# Designing a nanobody against a barstar-domain protein

The target is a Gallionellaceae protein containing a barstar (barnase inhibitor) domain. Its site is mostly helical, with a hydrophobic patch and several acidic side chains.

Target sequence: MSGLCARLMKVSEAGVYRLNCSLDDLLNSADVNGFAVFEAKLPQGATKGEVLAELARVIKAPDWFGSNWDALIDSLCDLSWRPAPGYILLLSGDAPAKEELHEIFEAVVIFWKTQGRPFWIFYI

Starting nanobody: QVQLVESGGGLVQAGGSLRLSCAASGFTGGILIDHWYRQAPGKEREWVAAIARANGETHYADSVKGRFTISRDNAKNTVYLQMNSLKPEDTAVYYCNVLGRGEDGRIRMYWGQGTQVTVSA

This is the structural model for those sequences.
Amino acid sequence: MSGLCARLMKVSEAGVYRLNCSLDDLLNSADVNGFAVFEAKLPQGATKGEVLAELARVIKAPDWFGSNWDALIDSLCDLSWRPAPGYILLLSGDAPAKEELHEIFEAVVIFWKTQGRPFWIFYI
Amino acid sequence: QVQLVESGGGLVQAGGSLRLSCAASGFTGGILIDHWYRQAPGKEREWVAAIARANGETHYADSVKGRFTISRDNAKNTVYLQMNSLKPEDTAVYYCNVLGRGEDGRIRMYWGQGTQVTVSA
Repeated sequence: MSGLCARLMKVSEAGVYRLNCSLDDLLNSADVNGFAVFEAKLPQGATKGEVLAELARVIKAPDWFGSNWDALIDSLCDLSWRPAPGYILLLSGDAPAKEELHEIFEAVVIFWKTQGRPFWIFYI
Repeated sequence: QVQLVESGGGLVQAGGSLRLSCAASGFTGGILIDHWYRQAPGKEREWVAAIARANGETHYADSVKGRFTISRDNAKNTVYLQMNSLKPEDTAVYYCNVLGRGEDGRIRMYWGQGTQVTVSA
């Protein structure tokens, strides 16, 4: 068990990556460590609204979730309704607005580092 | 009203240094993380460095580690980017970015207008 999937508890290494180990190994490691896992599947040619809806669905965002980038950042930096020692977001499919989404993900990863909890984002 | 004002950009020869500043004002809900981003001509905007307000931890993109240093002066509500050993590929518009809380308590990203850094060979 090598690579980043073996080091999920290392807060300093959390970030945005292309998954480089088997998904089964990742999910087993997440389960052993009690991590929350969010599996987002983005449809081909997804719109901004579809990305926001899929991410809100996956994280089980509360009723007050607005469908915009600010609401997404706020929700991903909260997750009080899904407490865990660490988080993994898995993304498959093609995402529109890749620049905005990447900037959000970088901010979320760094935010959780300040809280002492790793937030991992893997493209699969 | 939230304002982020960058300064310190300019023209410098390769191997030289510059210090960028970002003065923040109007944040009533507090700032959580200060960031620097940059965008070179014809390229996507990329993250450069971050400093967390709570514990002062710093983070850097691999392309700038060892050359750039982010720091903060809390009294002046100003974040700095010390850029040493500059290379032509560091040429870009540099943006200050803040993850902060609005008056409604919600976390948002805020952007400055950018400052040009040009590194000549």

At the start, the binder's CDR1 lies against target Ile110 and Phe111, its CDR3 reaches target Asp70, Ile73 and Asp74, and its framework meets target Glu103. Numbering is sequential along each chain, and all mutations are in the binder. Every structure and outcome here is a computed prediction, not a laboratory measurement.

## Leu32Val, Ile33Leu, Arg106Lys

Q: In CDR1, Leu32 touches target Phe111, and Ile33 touches target Ile110, Phe111 and Thr114. CDR3's Arg106 meets target Trp64 and salt-bridges Asp74. Is this variant predicted to be better, worse or tied?

A: Worse, so the starting design remains our reference, the best so far. No reliable pose emerges to show which of these conservative mutations matters.

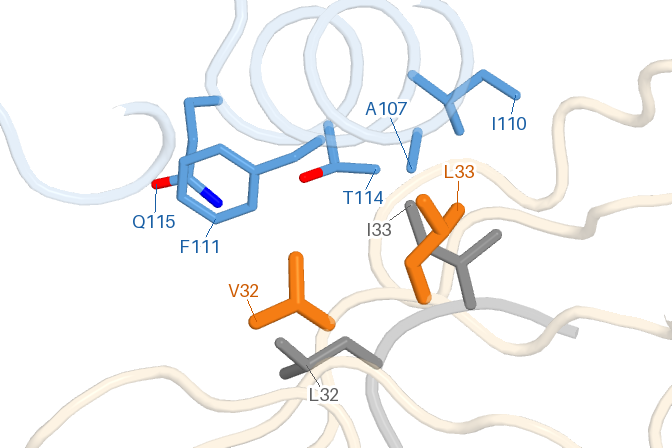
Ile33Leu and Leu32Val near target Ile110 and Phe111, with old side chains gray, new ones orange and target residues blue. The close-ups each come from a single predicted structure, whose polar contacts are dashed; the text counts only contacts that most of the models share.

## Leu32Ile, Arg106Leu, Arg108Tyr

Q: Binder Leu32 rests on target Phe111, while CDR3's Arg106 and Arg108 pair with target Asp74 and Asp70. Do these mutations undermine predicted binding?

A: Yes, severely, and the variant cannot be placed confidently. Losing two positive charges opposite acidic residues is a plausible cause.

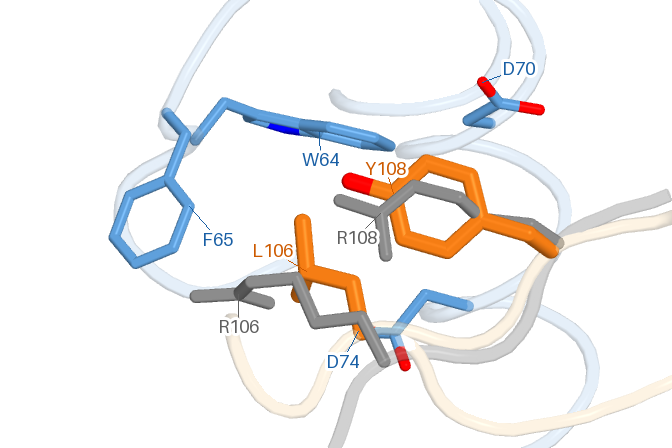
Arg106Leu and Arg108Tyr with target Trp64, Asp70 and Asp74.

## Ile33Val, Ala52Gly, Arg106Tyr

Q: Binder Ile33 covers the hydrophobic patch, CDR2's Ala52 touches target Thr114, and binder Arg106 pairs with target Asp74. Should we expect a poorer binder?

A: No, a better one is predicted, and it becomes the reference. Binder Val33 keeps only target Phe111, Gly52 grazes target Thr114, and Tyr106 touches target Asp74 without a salt bridge. Binder Asn55 gains a hydrogen bond to target Thr114's backbone, perhaps because smaller side chains let CDR2 settle differently.

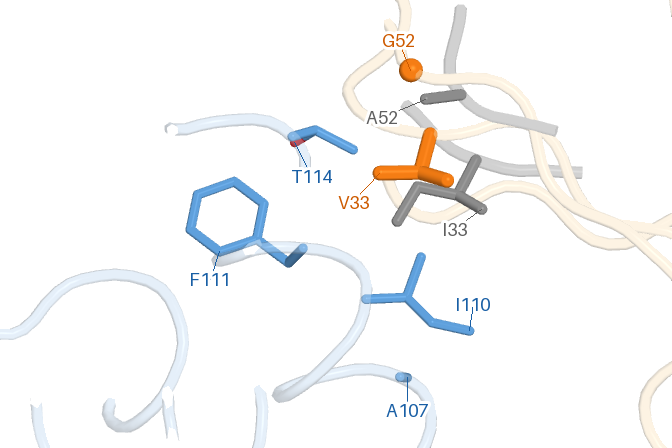
Ile33Val and Ala52Gly with target Ile110, Phe111 and Thr114.

## Tyr106Arg, Met109Arg

Q: In CDR3, Tyr106 touches target Asp74, and Met109 lies against target Ile73 and Ala107. Do two arginines improve predicted binding, or are they a liability?

A: Together they are a large liability, leaving no dependable pose. Binder Arg106 fits in the starting design, so suspicion falls on Met109Arg, which brings charge to a nonpolar surface.

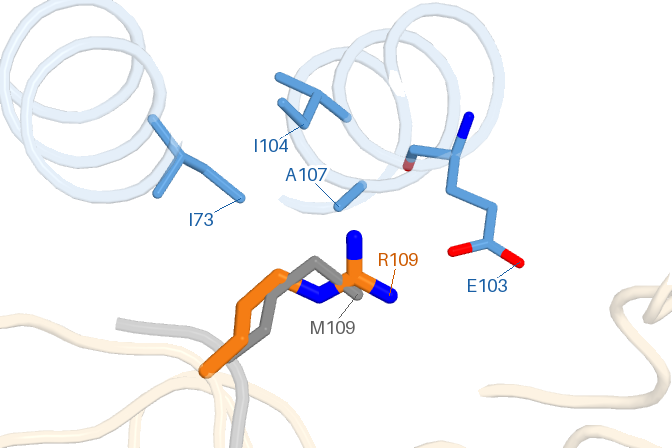
Met109Arg, overlaid on the reference pose, with target Ile73, Glu103 and Ala107.

## His35Gln, Arg108Met

Q: CDR1's His35 contacts target Ile110, and binder Arg108 salt-bridges target Asp70. How would you tag the prediction: better, worse or tie?

A: Far worse, with no convincing placement. Losing the histidine ring, the charge pair or both could be responsible.

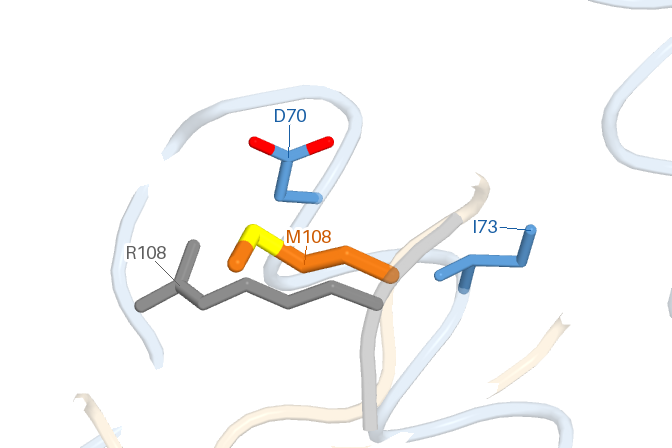
Arg108Met with target Asp70 and Ile73.

## Glu57Ala, Tyr106Arg, Met109Arg

Q: CDR2's Glu57 brushes target Lys113, while binder Tyr106 meets target Asp74 and Met109 meets target Ile73 and Ala107. Does this trio undermine the reference's modelled binding?

A: Yes, badly, and the pose is uncertain. Adding Glu57Ala fails to rescue the arginine pair, consistent with a cost for burying charge at binder position 109.

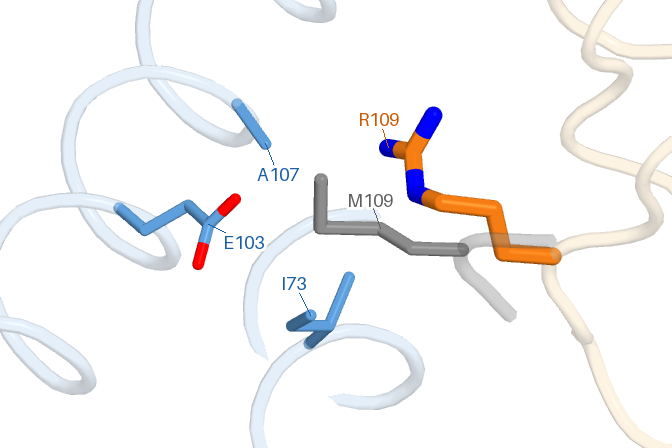
Met109Arg with target Ile73, Glu103 and Ala107.

## Tyr106Arg, Ile107Thr

Q: Binder Tyr106 touches target Asp74. Its CDR3 neighbour Ile107 makes a backbone hydrogen bond to that aspartate and contacts target Cys77. Is this variant predicted to bind more poorly?

A: No, it is predicted to bind better, and both mutations carry forward. Binder Arg106 regains target Trp64 and the Asp74 salt bridge, while binder Thr107 keeps the backbone bond and adds another hydrogen bond to that aspartate. Polar partners seem to suit this acid, and Met109Arg looks more clearly like the earlier problem.

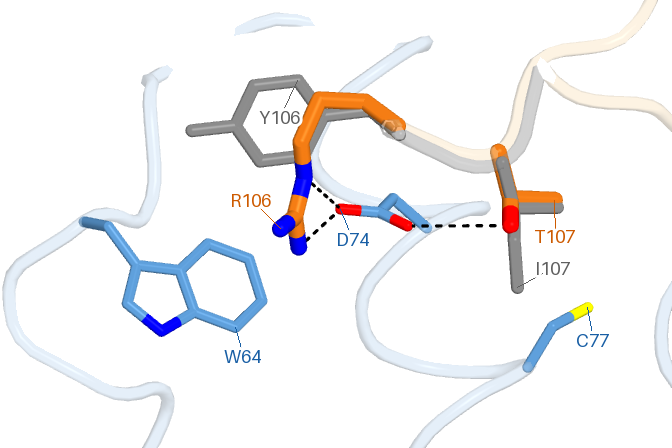
Ile107Thr and Tyr106Arg with target Trp64, Asp74 and Cys77.

## Val33Ile, Leu99Asn, Arg108Ser

Q: Binder Val33 touches target Phe111, CDR3's Leu99 spans target Ile73 and Phe111, and binder Arg108 pairs with target Asp70. Are these mutations a predicted improvement or a liability?

A: A large liability, with no trustworthy pose. Polar asparagine probably suits the hydrophobic patch poorly, and serine cannot form a salt bridge, though neither effect is isolated.

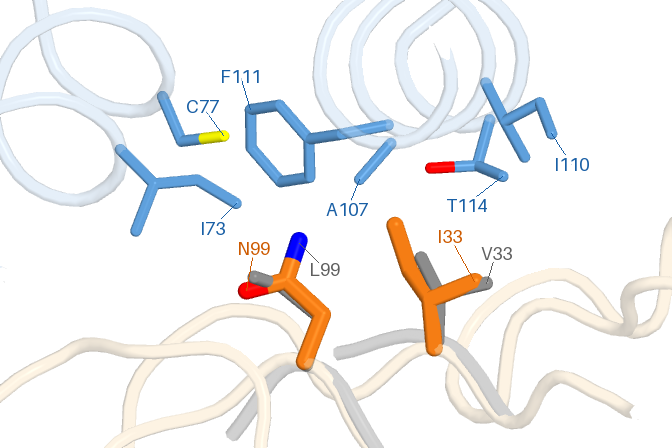
Val33Ile and Leu99Asn, overlaid on the reference pose, with target Ile73, Ile110 and Phe111.

## Arg53Ala, Ala54Glu, Glu103Ser

Q: CDR2's Arg53 and the binder's own Glu103, in CDR3, make no lasting target contact. Binder Ala54 only skims target Gln115. Is the prediction better, worse or a tie?

A: Better, making this the reference. None of the new residues touches the target consistently, so the contacts do not explain the gain.

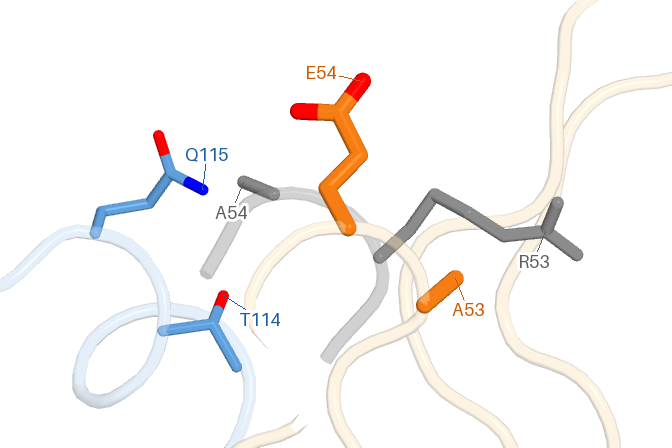
Ala54Glu and Arg53Ala with target Thr114 and Gln115.

## Glu57Gln, His59Trp

Q: In CDR2, Glu57 grazes target Lys113 and Thr114, and His59 leans on that lysine. Do these mutations undermine predicted binding?

A: No, they build on it, and both are kept. Binder Gln57 stays marginal, but Trp59 spreads across target Ile110, Lys113 and Thr114, and framework Tyr37 gains a hydrogen bond to target Glu106. The broader ring probably helps by covering more helix surface.

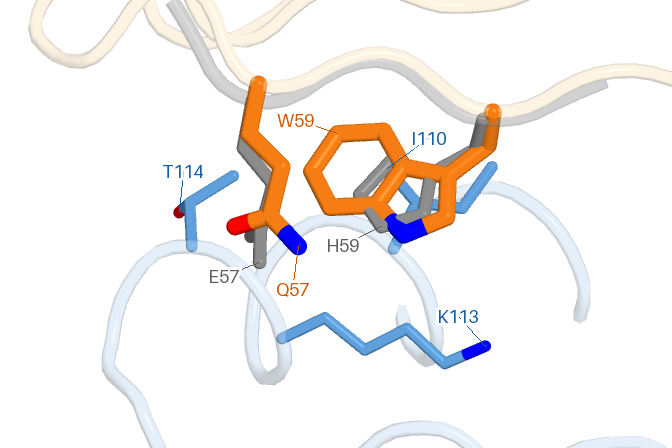
His59Trp and Glu57Gln with target Ile110, Lys113 and Thr114.

## Leu32Val, Leu99Ile, Arg108Lys

Q: Binder Leu32 and Leu99 share target Phe111, Leu99 also reaches target Ile73, and binder Arg108 pairs with target Asp70. Is this variant a poorer binder in the prediction?

A: Yes, far poorer. Binder Val32 retains its contact, but Ile99 trades both partners for target Ala107. Binder Lys108 touches target Asp70 without a salt bridge, and binder Met109 loses target Glu103 and Ala107. Isoleucine branches closer to the backbone than leucine, which may disturb the central packing.

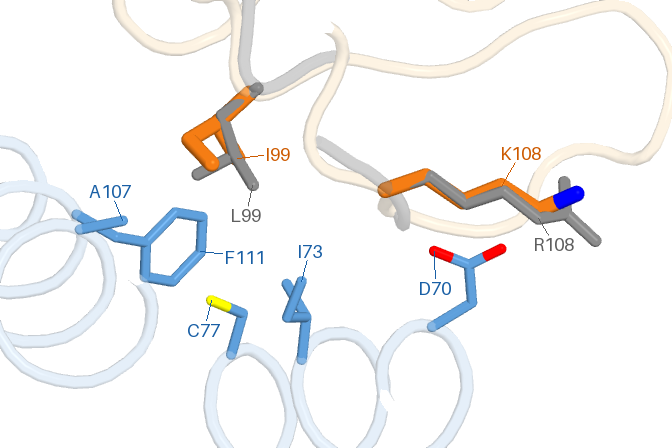
Leu99Ile and Arg108Lys with target Asp70, Ile73, Ala107 and Phe111.

## Thr107Lys, Arg108Lys

Q: Binder Thr107 holds target Asp74 through a backbone hydrogen bond, and Arg108 salt-bridges target Asp70. Do two lysines improve predicted binding, or are they a liability?

A: Neither; the result is about level, and the reference stands. Binder Lys107 keeps the backbone bond, salt-bridges target Asp74 and touches target Cys77. That may offset losing the bridge to target Asp70, along with binder Leu32's packing and Tyr37's hydrogen bond.

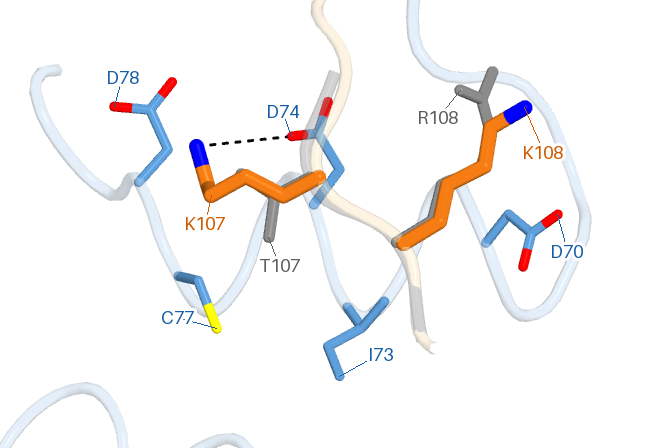
Thr107Lys and Arg108Lys with target Asp70, Asp74 and Cys77.

## Gln57Ala, Trp59His

Q: Binder Gln57 scarcely reaches target Lys113, while Trp59 covers target Ile110, Lys113 and Thr114. Which tag fits the prediction: better, worse or tie?

A: Worse. Binder Ala57 has no steady partner, and His59 reaches only target Lys113. Elsewhere in the binder, Val33 shifts from target Ile110 to Phe111, and Asn55 regains its hydrogen bond while Tyr37 loses its own. The smaller ring is the likelier cause.

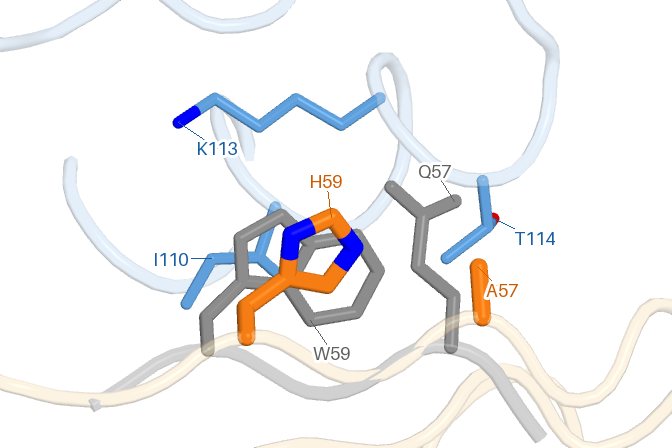
Trp59His and Gln57Ala with target Ile110, Lys113 and Thr114.

## His35Arg, Gly52Leu

Q: Binder His35 sits against target Ile110, and Gly52 lightly touches target Thr114. Does enlarging both undermine modelled binding?

A: Yes, greatly. Crowding against the target helix is plausible, but there is no reliable pose to confirm it.

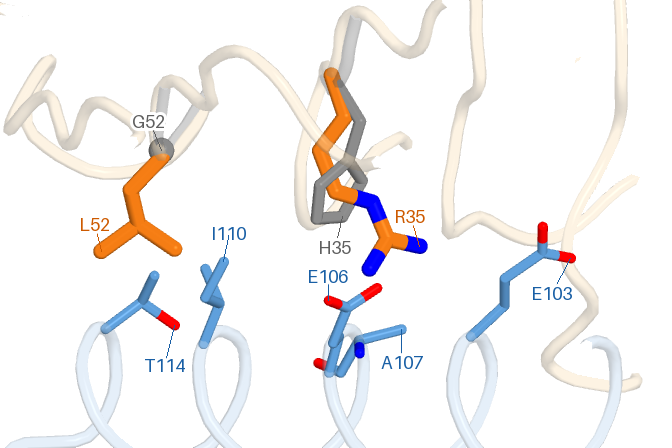
His35Arg and Gly52Leu, overlaid on the reference pose, with target Glu106, Ile110 and Thr114.

## Trp59His, Thr107Ile

Q: Binder Trp59 spans target Ile110, Lys113 and Thr114, while binder Thr107 engages target Asp74. Is a poorer binder predicted?

A: Yes. Binder Ile107 preserves the backbone bond, but His59 contacts only target Lys113. The binder again gains Asn55's hydrogen bond while losing Tyr37's, and Val33 leaves target Ile110. This recurring pattern suggests that the tryptophan matters.

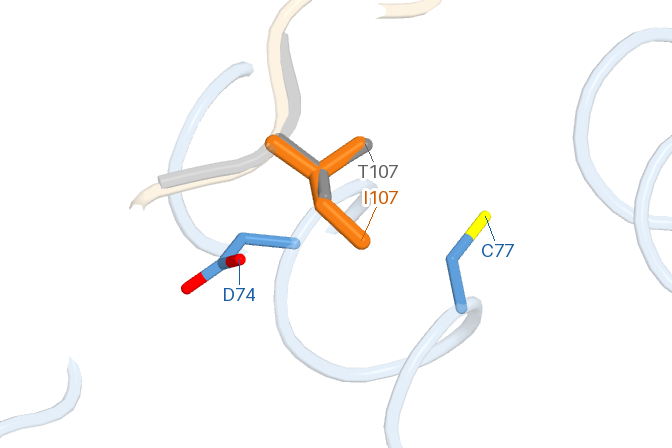
Thr107Ile with target Asp74 and Cys77.

## What this target wants

The best design overall is the reference established by Glu57Gln and His59Trp. It also carries Ile33Val, Ala52Gly, Arg53Ala, Ala54Glu, Glu103Ser and Ile107Thr. Its interface is confidently modelled, and its predicted binding is far better than the starting design's.

Final nanobody: QVQLVESGGGLVQAGGSLRLSCAASGFTGGILVDHWYRQAPGKEREWVAAIGAENGQTWYADSVKGRFTISRDNAKNTVYLQMNSLKPEDTAVYYCNVLGRGSDGRTRMYWGQGTQVTVSA

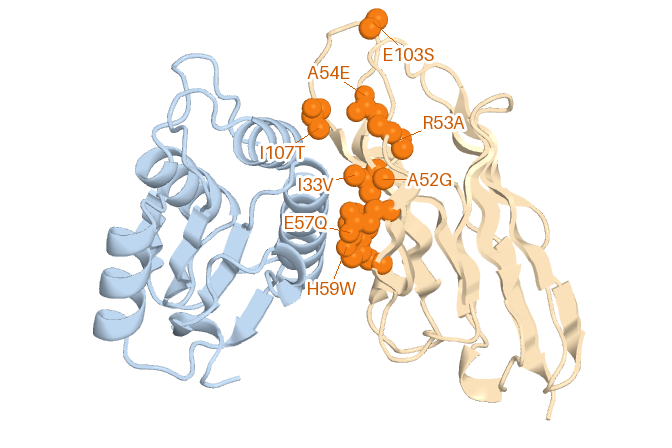
The whole final complex, with the target pale blue, the binder pale orange and side chains that differ from the start as orange spheres.

At the acidic edge, the predictions favor positive or hydrogen-bonding partners: binder Arg106 and Thr107 for target Asp74, and binder Arg108 for target Asp70. Framework Arg45 and Tyr37 similarly serve target Glu103 and Glu106.

Over the hydrophobic patch, they favor nonpolar side chains of a fitting shape, namely binder Leu32, Val33, Leu99 and Met109. Alongside these go binder His35, a small residue at 52 and a broad aromatic ring at 59.

Because the mutations come in groups, single-position lessons remain inferences. With that caution, the predictions favor binders that avoid charge at 109, polarity or early branching at 99, added bulk at 35 and 52 together, and loss of the salt bridge at 108 without a compensating contact.